A phenylalanine on a β-strand is the most distinctive residue at this site on bacterial thiamine diphosphokinase, the target here, and around it lie further strands, helices and loops. The binder is a 69-residue minibinder. All the structures and outcomes below are computed, so better and worse refer to predictions of the interface and never to measured affinity.

Target sequence: MTEEERQVIQKRAQYFVQTRPEKDDTDLELALLTIFEQNPQAQITIFGALGGRIDHMLANVFLPSNPKLAPYMRQIEIEDGQNLIAYCPEGTSQLEPRSDYDYLAFMPVRDSQLTILGAKYELTGENFFFKKVYASNEYIDREVSVTCPDGYVVVLHSKDRR

Starting binder: MSSSSKDRYIVIPGRGEDAAKPFEEAKKLIKEAFKKFADLLKGKPVVFLFEDEDEEGNVFHIVIFRLNE

Structure prediction before any mutation:
């Protein structure tokens, strides 16, 4: 961070002060809900949420399981240096190729008939099998169609350390 | 990227190994965010600090950048 960038942050900083979180929501969940209450169309990238305690990390990965956040799952991404997480709600979603990541994986939150079209490795009724994480897929410069009839899908983008 | 006029937010949880120093944690995360999102942050971001307290009395900060103002 340059000194100029730091001074911009300090000059423009505003504070939210919240003395107690609600019992059922994490601090991150409360922050997201506060943003969506002010701007229901907000597009959010969360950075730094995939390290530390594994239980917090898993809670962050499954943010759309909070019913208050579920309507906004298309507007939420989680990113770190190697990973980008996005979400496909129940039904059919189209994913644009991401050339900045090497691998694509899908984690349906329920055991469901998952369909993946347009990726390097397709999943259809003909070759379907149940798995928690369908890993090591790739974009091939086409839109990917993801259909899940029950529950949402966590879409994982990753790349190797270089 | 894809022509949305909607407000874009970068959210950085301030959790660290020592939750008693959330501003120092936020400074590390801000530095990383400036490296990662340099072009997006060159506008006039509005910066929010969201403070929260866990059951043990530790105070956490979440840094929020709103990019379209």
């Amino acid at each position: 961070m340059t000194e100029e960038e730091r001074q911009v942050i300090q000059k423009r900083a505003q504070y939210f002060v919240q003395t107690r979180p609600e019992k059922d929501d994490t601090d991150l969940e409360l922050a997201l809900l506060t943003i969506f209450e002010q701007n229901p169309q907000a597009q959010i990238t969360i950075f730094g949420a995939l390290g530390g305690r594994i239980d917090h990390m898993l809670a962050n990965v499954f943010l759309p399981s909070n019913p208050k956040l579920a309507p906004y799952m298309r507007q939420i991404e989680i990113e770190d240096g190697q990973n980008l997480i996005a979400y496909c709600p129940e039904g059919t979603s189209q994913l644009e190729p991401r050339s900045d990541y090497d691998y694509l994986a899908f984690m349906p939150v329920r055991d469901s008939q998952l369909t993946i079209l347009g990726a390097k490795y397709e999943l259809t009724g003909e070759n379907f099998f149940f798995k928690k994480v369908y890993a090591s897929n790739e974009y091939i410069d086409r839109e990917v169609s993801v259909t899940c009839p029950d529950g949402y899908v966590v879409v994982l983008h990753s790349k190797d350390r270089r | 990227m894809s022509s949305s006029s909607k407000d874009r937010y970068i959210v950085i949880p301030g959790r660290g190994e020592d939750a008693a120093k959330p501003f120092e944690e936020a400074k590390k995360l801000i530095k990383e965010a400036f490296k990662k999102f340099a072009d997006l942050l060159k506008g006039k971001p509005v910066v929010f600090l969201f403070e929260d307290e866990d059951e043990e009395g530790n105070v956490f900060h979440i840094v929020i950048f709103r990019l379209n103002e």

That phenylalanine is target Phe47. In the starting model, the binder's first strand pairs with the target backbone from Gln43 to Phe47, its second strand meets target Gln14, and its third lies against the target helix running from Asp27 to Ile35. Each mutant is made from, and compared with, the best design so far, which I'll call the template. Mutations are always in the binder.

For Ile62→Lys, the model expects binding to fall. In the template, this third-strand isoleucine rests against target Asp27, Leu28 and Ala31, whereas the mutant cannot be placed reliably on the target. Lysine might look like a partner for the aspartate, but it probably costs too much to put a charge against the leucine and alanine. Ile62 stays.

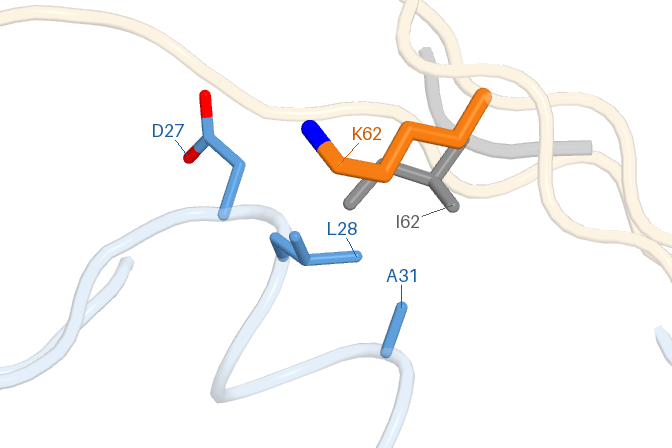
Ile62→Lys beside target Asp27, Leu28 and Ala31, with the old side chain in gray, the new one in orange and target residues in blue. Here and below, any dashes link polar atoms that lie close in one sampled model; a bond that most other predictions lack is treated as absent in the text.

When Phe34→Asn and Phe37→Trp are applied together, predicted binding strengthens. Binder Phe34, in a loop, had no lasting contact with the target, while the asparagine hydrogen-bonds to target Glu79. In the second helix, tryptophan keeps the old packing against target Thr45 and Phe47 and adds its own hydrogen bond to Glu79. Offering donors to that carboxylate plausibly helps, though neither mutation can be credited alone. Both go into the template.

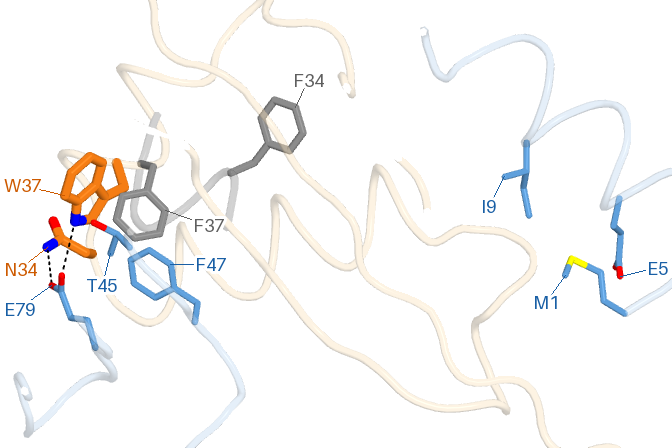
Phe34→Asn and Phe37→Trp, with target residues including Thr45, Phe47 and Glu79.

The mutant carrying Arg8→Tyr and Tyr9→Gln is predicted to bind far less tightly than the template. On the first strand, binder Arg8 formed a salt bridge with target Glu77 and a hydrogen bond with Thr45, while binder Tyr9 lay against target Ile35, Ala42 and Ile44. No convincing bound arrangement survives. Losing the charge, the aromatic packing or both could be responsible, and the pair is dropped.

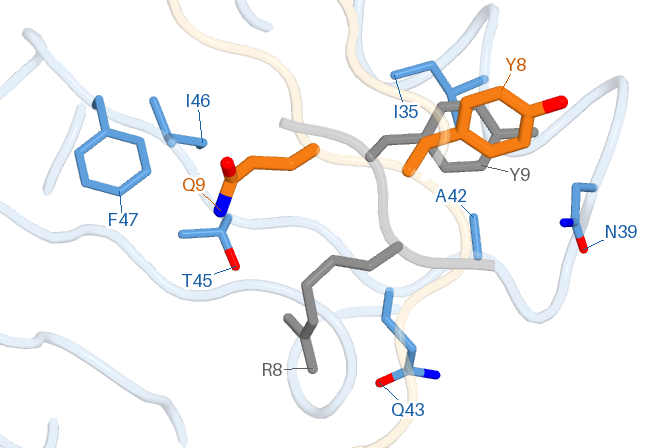
Arg8→Tyr and Tyr9→Gln laid onto the template's pose, near target Ile35, Ala42, Gln43 and Thr45.

The complex bearing Ile12→Val is likely tighter than the template's, according to the model. This first-strand residue touches target Phe47 both before and after losing a methyl group. Elsewhere, binder Glu51 gains a backbone hydrogen bond to target Thr19. The smaller side chain may let the binder settle differently, but the local contacts don't explain the gain. Val12 is carried forward.

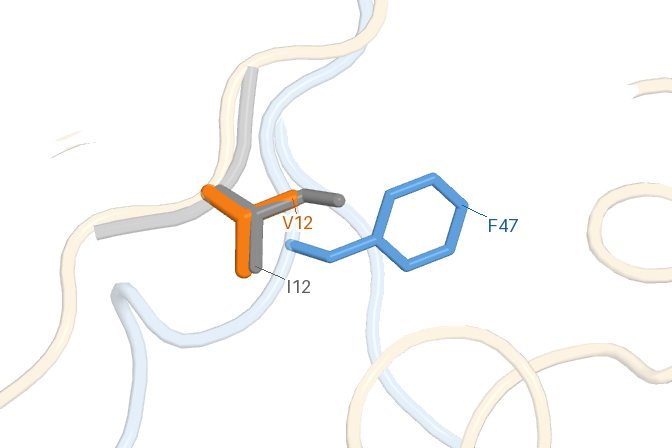
Ile12→Val next to target Phe47.

Now Val47→Ile versus the template: the mutant is predicted to bind more weakly. Binder Val47, on the second strand, makes backbone hydrogen bonds with target Gln14 and Tyr15. Isoleucine keeps only the Gln14 bond, and neighbouring binder Val46 loses its contacts with target Ala13 and Gln14. In this template the extra bulk seems to disturb strand pairing, so valine stays.

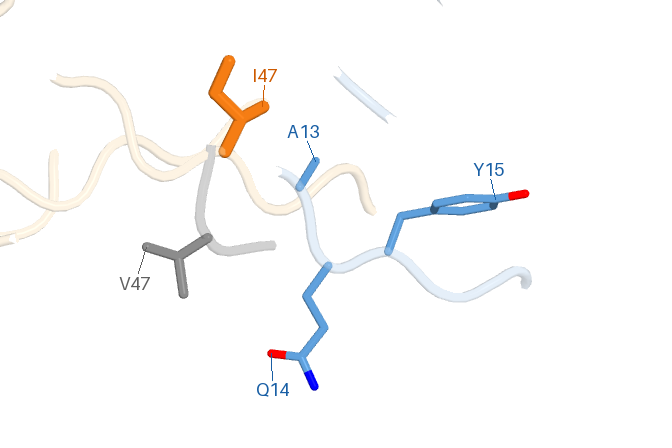
Val47→Ile alongside target Ala13, Gln14 and Tyr15.

For Tyr9→Arg, the model expects binding to fall sharply. The tyrosine covered target Ile35, Ala42 and Ile44 while its backbone paired with target Gln43 and Thr45. With arginine, the model finds no dependable docking. Taken with the earlier glutamine mutant, this suggests that the nonpolar patch is poorly served by a flexible, polar side chain. The template keeps Tyr9.

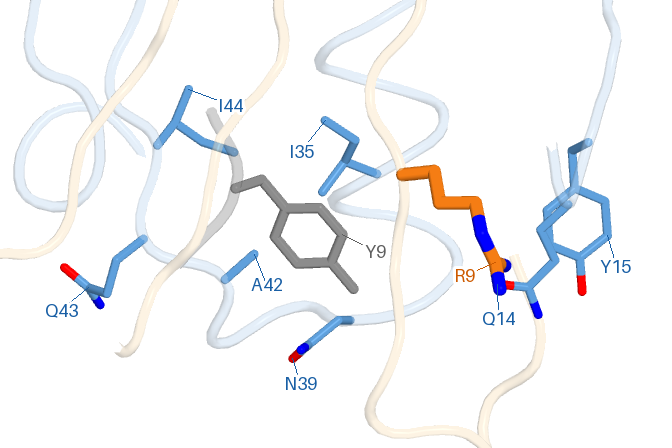
Tyr9→Arg laid onto the template's pose, with target residues including Ile35, Ala42 and Ile44.

When Val12→Asn is applied, predicted binding weakens greatly. Valine sat against target Phe47, and the mutant has no well-defined position on the target. Isoleucine and valine are both nonpolar, β-branched residues that suit a strand. Asparagine is neither, and it probably leaves an amide short of partners beside the ring. Val12 remains.

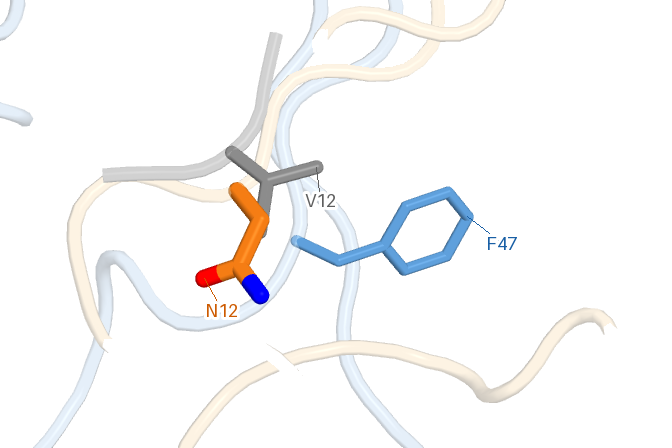
Val12→Asn next to target Phe47.

The Pro13→Ile mutant is computed to bind more tightly than the template. Proline, on the first strand, touched target Ile46, Gly48 and Ala49. Isoleucine keeps the latter two, reaches target Leu28 and forms a backbone hydrogen bond with target Phe47. Proline has no backbone NH to donate, so replacing it plausibly extends the strand pairing as well as adding nonpolar reach. Ile13 joins the template.

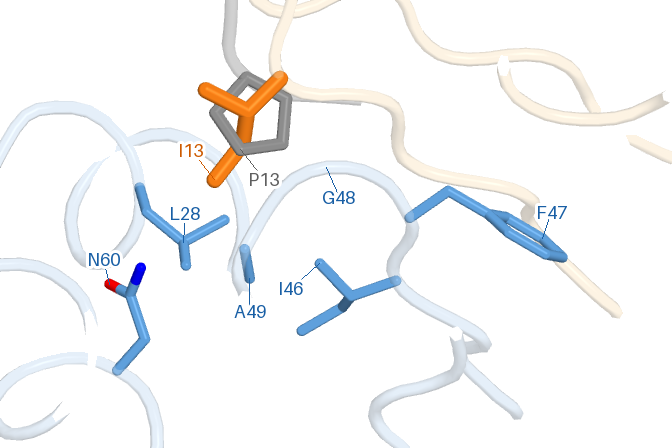
Pro13→Ile among target Leu28, Ile46, Phe47, Gly48 and Ala49.

With Trp37→Tyr and Asp52→Asn, the modelled complex is likely tighter than with the template. Tyrosine stays against target Phe47 but gives up the tryptophan's hydrogen bond to target Glu79. On the second strand, binder Asp52 sat close to target Asp27, one negative charge against another, and asparagine makes a hydrogen bond there instead. Relief of that repulsion is an appealing explanation, although the mutations were not tested separately. Both are kept.

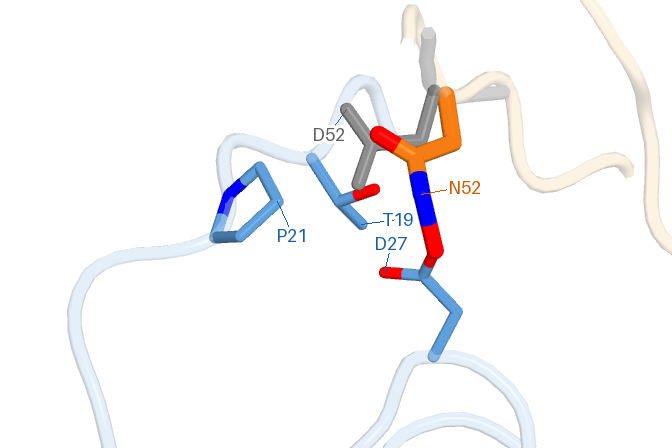
Asp52→Asn near target Thr19, Pro21 and Asp27.

Next, Val47→Ile versus the current template: the two are predicted to bind about equally. This time isoleucine preserves the backbone bonds to both target Gln14 and Tyr15, though binder Phe48 loses touch with target Ile35. The cost of the extra methyl group apparently depends on the rest of the binder. With nothing gained, valine is retained.

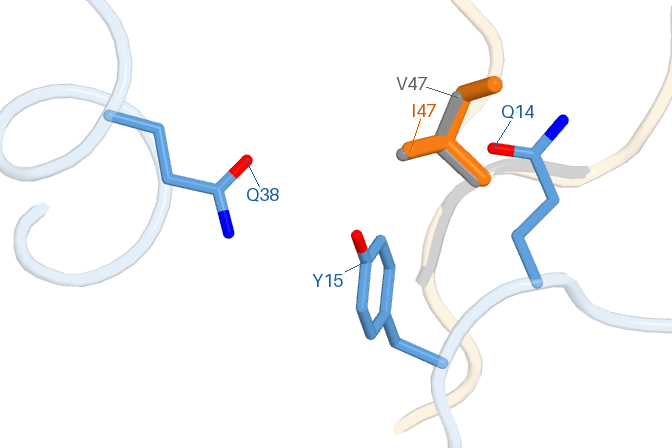
Val47→Ile with target Gln14, Tyr15 and Gln38.

For Ala33→Asp, the model expects a large drop in binding. The alanine, in the first helix, nestled against target Phe47 and Asp80, while aspartate holds no consistent contact. Binder Pro22 and Phe23 also come away from target Ile9 and Arg12. A carboxylate between an aromatic ring and another acid is probably unwelcome enough to shift the helix. Ala33 stays.

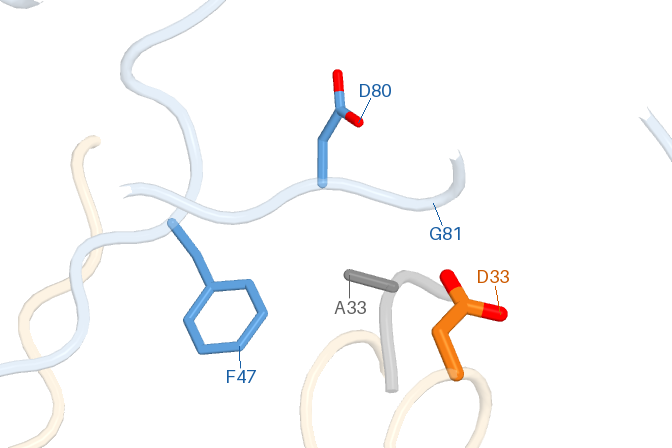
Ala33→Asp beside target Phe47, Asp80 and Gly81.

When Val47→Gln and Leu49→Phe are applied, binding is expected to weaken a great deal. Both sit on the second strand. Glutamine keeps the backbone bond to target Tyr15 but loses the one to Gln14. Phenylalanine reproduces the leucine's contacts, lying against target Ile9 and Phe16 and pairing with Tyr15 and Val17. These modest changes don't account for so large a loss, and the blame can't be divided. Neither mutation is kept.

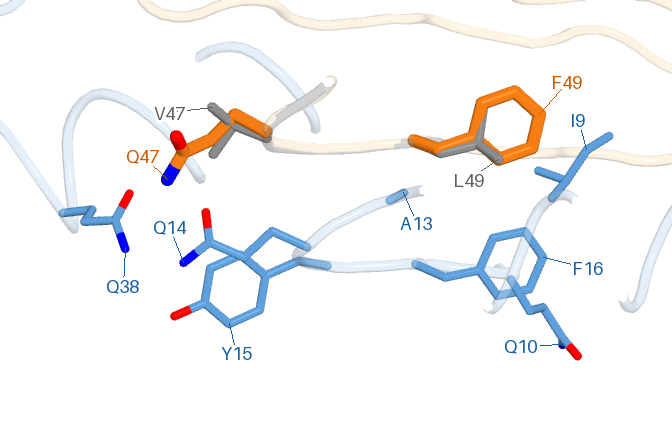
Val47→Gln and Leu49→Phe, with target residues including Ile9, Gln14, Tyr15 and Phe16.

The Phe50→Ile mutant is predicted to bind much less tightly than the template. From the second strand, the phenylalanine spanned target Val17, Leu30, Ala31 and Thr34. Isoleucine reaches only target Asp27 and Ala31, and binder Arg8 loses its hydrogen bond to target Thr45. Being hydrophobic is apparently not enough here, since bridging the target's strand and helix seems to need the ring's size. Phe50 is retained.

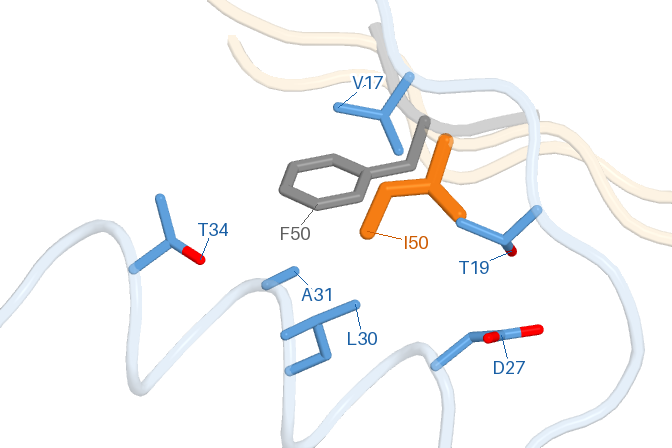
Phe50→Ile among target Val17, Asp27, Leu30, Ala31 and Thr34.

The complex bearing Leu49→Met is likely far looser than the template's, by the model's estimate. Leucine fitted against target Ile9 and Phe16, with backbone bonds to Tyr15 and Val17. Methionine only grazes target Gln14, Tyr15 and Phe16, and those bonds are gone. Leucine's compact, branched shape may be what fits, which would also agree with the poor showing of the mutant containing phenylalanine. Leu49 stays.

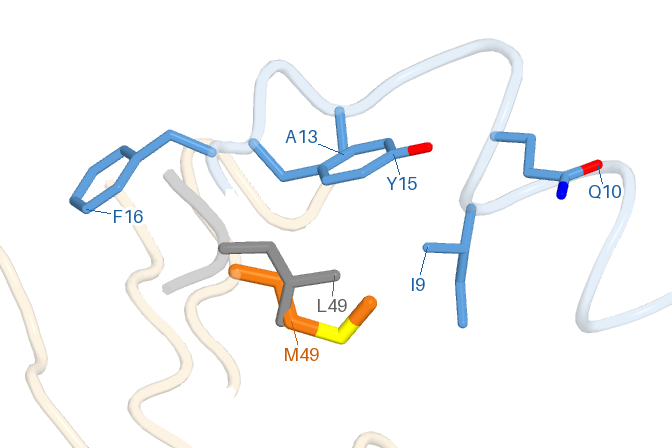
Leu49→Met near target Ile9, Tyr15 and Phe16.

Then Ile10→Asn with Ala19→Ile versus the template: the mutant's predicted binding is far weaker. Binder Ile10, on the first strand, leaned on target Phe47, and binder Ala19, in a loop, touched target Met1. The mutant yields no trustworthy complex to inspect. Asparagine beside that ring recalls the result at binder position 12, but added bulk at position 19 could contribute too. The template is unchanged.

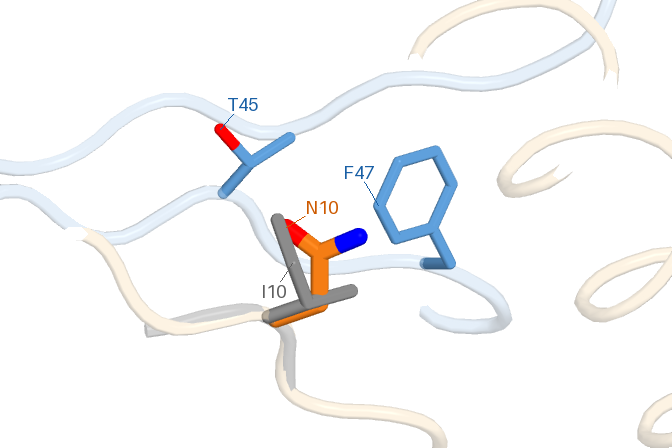
Ile10→Asn beside target Thr45 and Phe47.

For Lys28→Ala with Glu56→Lys, the model expects binding to hold. Binder position 28 is in the first helix and position 56 is in a loop, and neither makes a persistent target contact before or after. That is presumably why the charge changes matter so little. They are not carried forward.

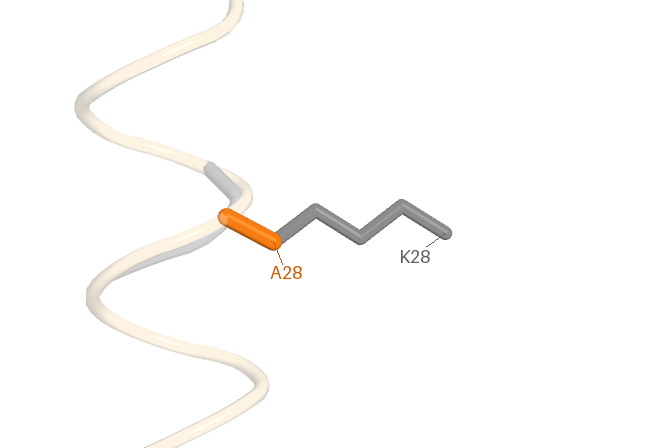
Lys28→Ala, with no target residue close enough to be drawn.

The best design overall is the template reached with Trp37→Tyr and Asp52→Asn. Relative to the start it carries Ile12→Val, Pro13→Ile, Phe34→Asn, Phe37→Tyr and Asp52→Asn. It is predicted to bind far better than the starting binder, and its interface is modelled with confidence.

Final binder: MSSSSKDRYIVVIGRGEDAAKPFEEAKKLIKEANKKYADLLKGKPVVFLFENEDEEGNVFHIVIFRLNE

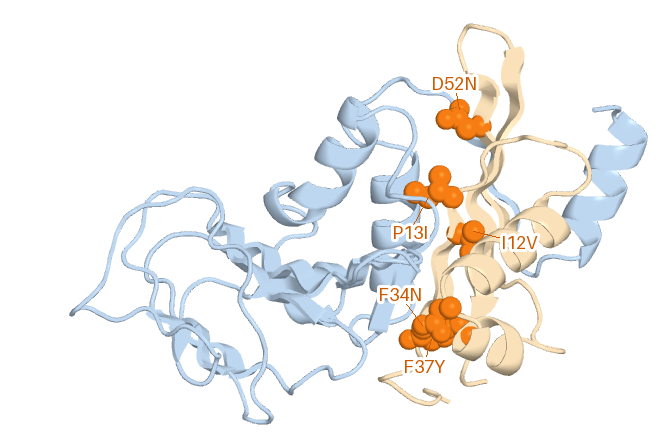
The whole final complex, with the target in pale blue, the binder in pale orange and the side chains that differ from the start as orange spheres.

For this target, the predictions favor a binder that pairs its backbone with two target strands, along Gln43 to Phe47 and along Gln14 to Thr19. On the binder's first strand, they favor tyrosine at 9 over the nonpolar patch, branched nonpolar residues at 10 and 12 against target Phe47, and a hydrophobic residue with a free backbone NH at 13. A small alanine at binder position 33 and an aromatic at 37 complete the enclosure of that ring. On the binder's other strands, the preferred residues are valine at 47, leucine at 49, phenylalanine at 50 and isoleucine at 62.

Near the target's acids, the favored designs use neutral hydrogen-bond donors, with binder Asn34 facing target Glu79 and binder Asn52 facing target Asp27, although each arrived alongside another mutation. The predictions argue against putting an acid next to the target's aspartates, placing charged or amide side chains on its nonpolar patches, and assuming that one hydrophobic residue can stand in for another on the binder's second strand.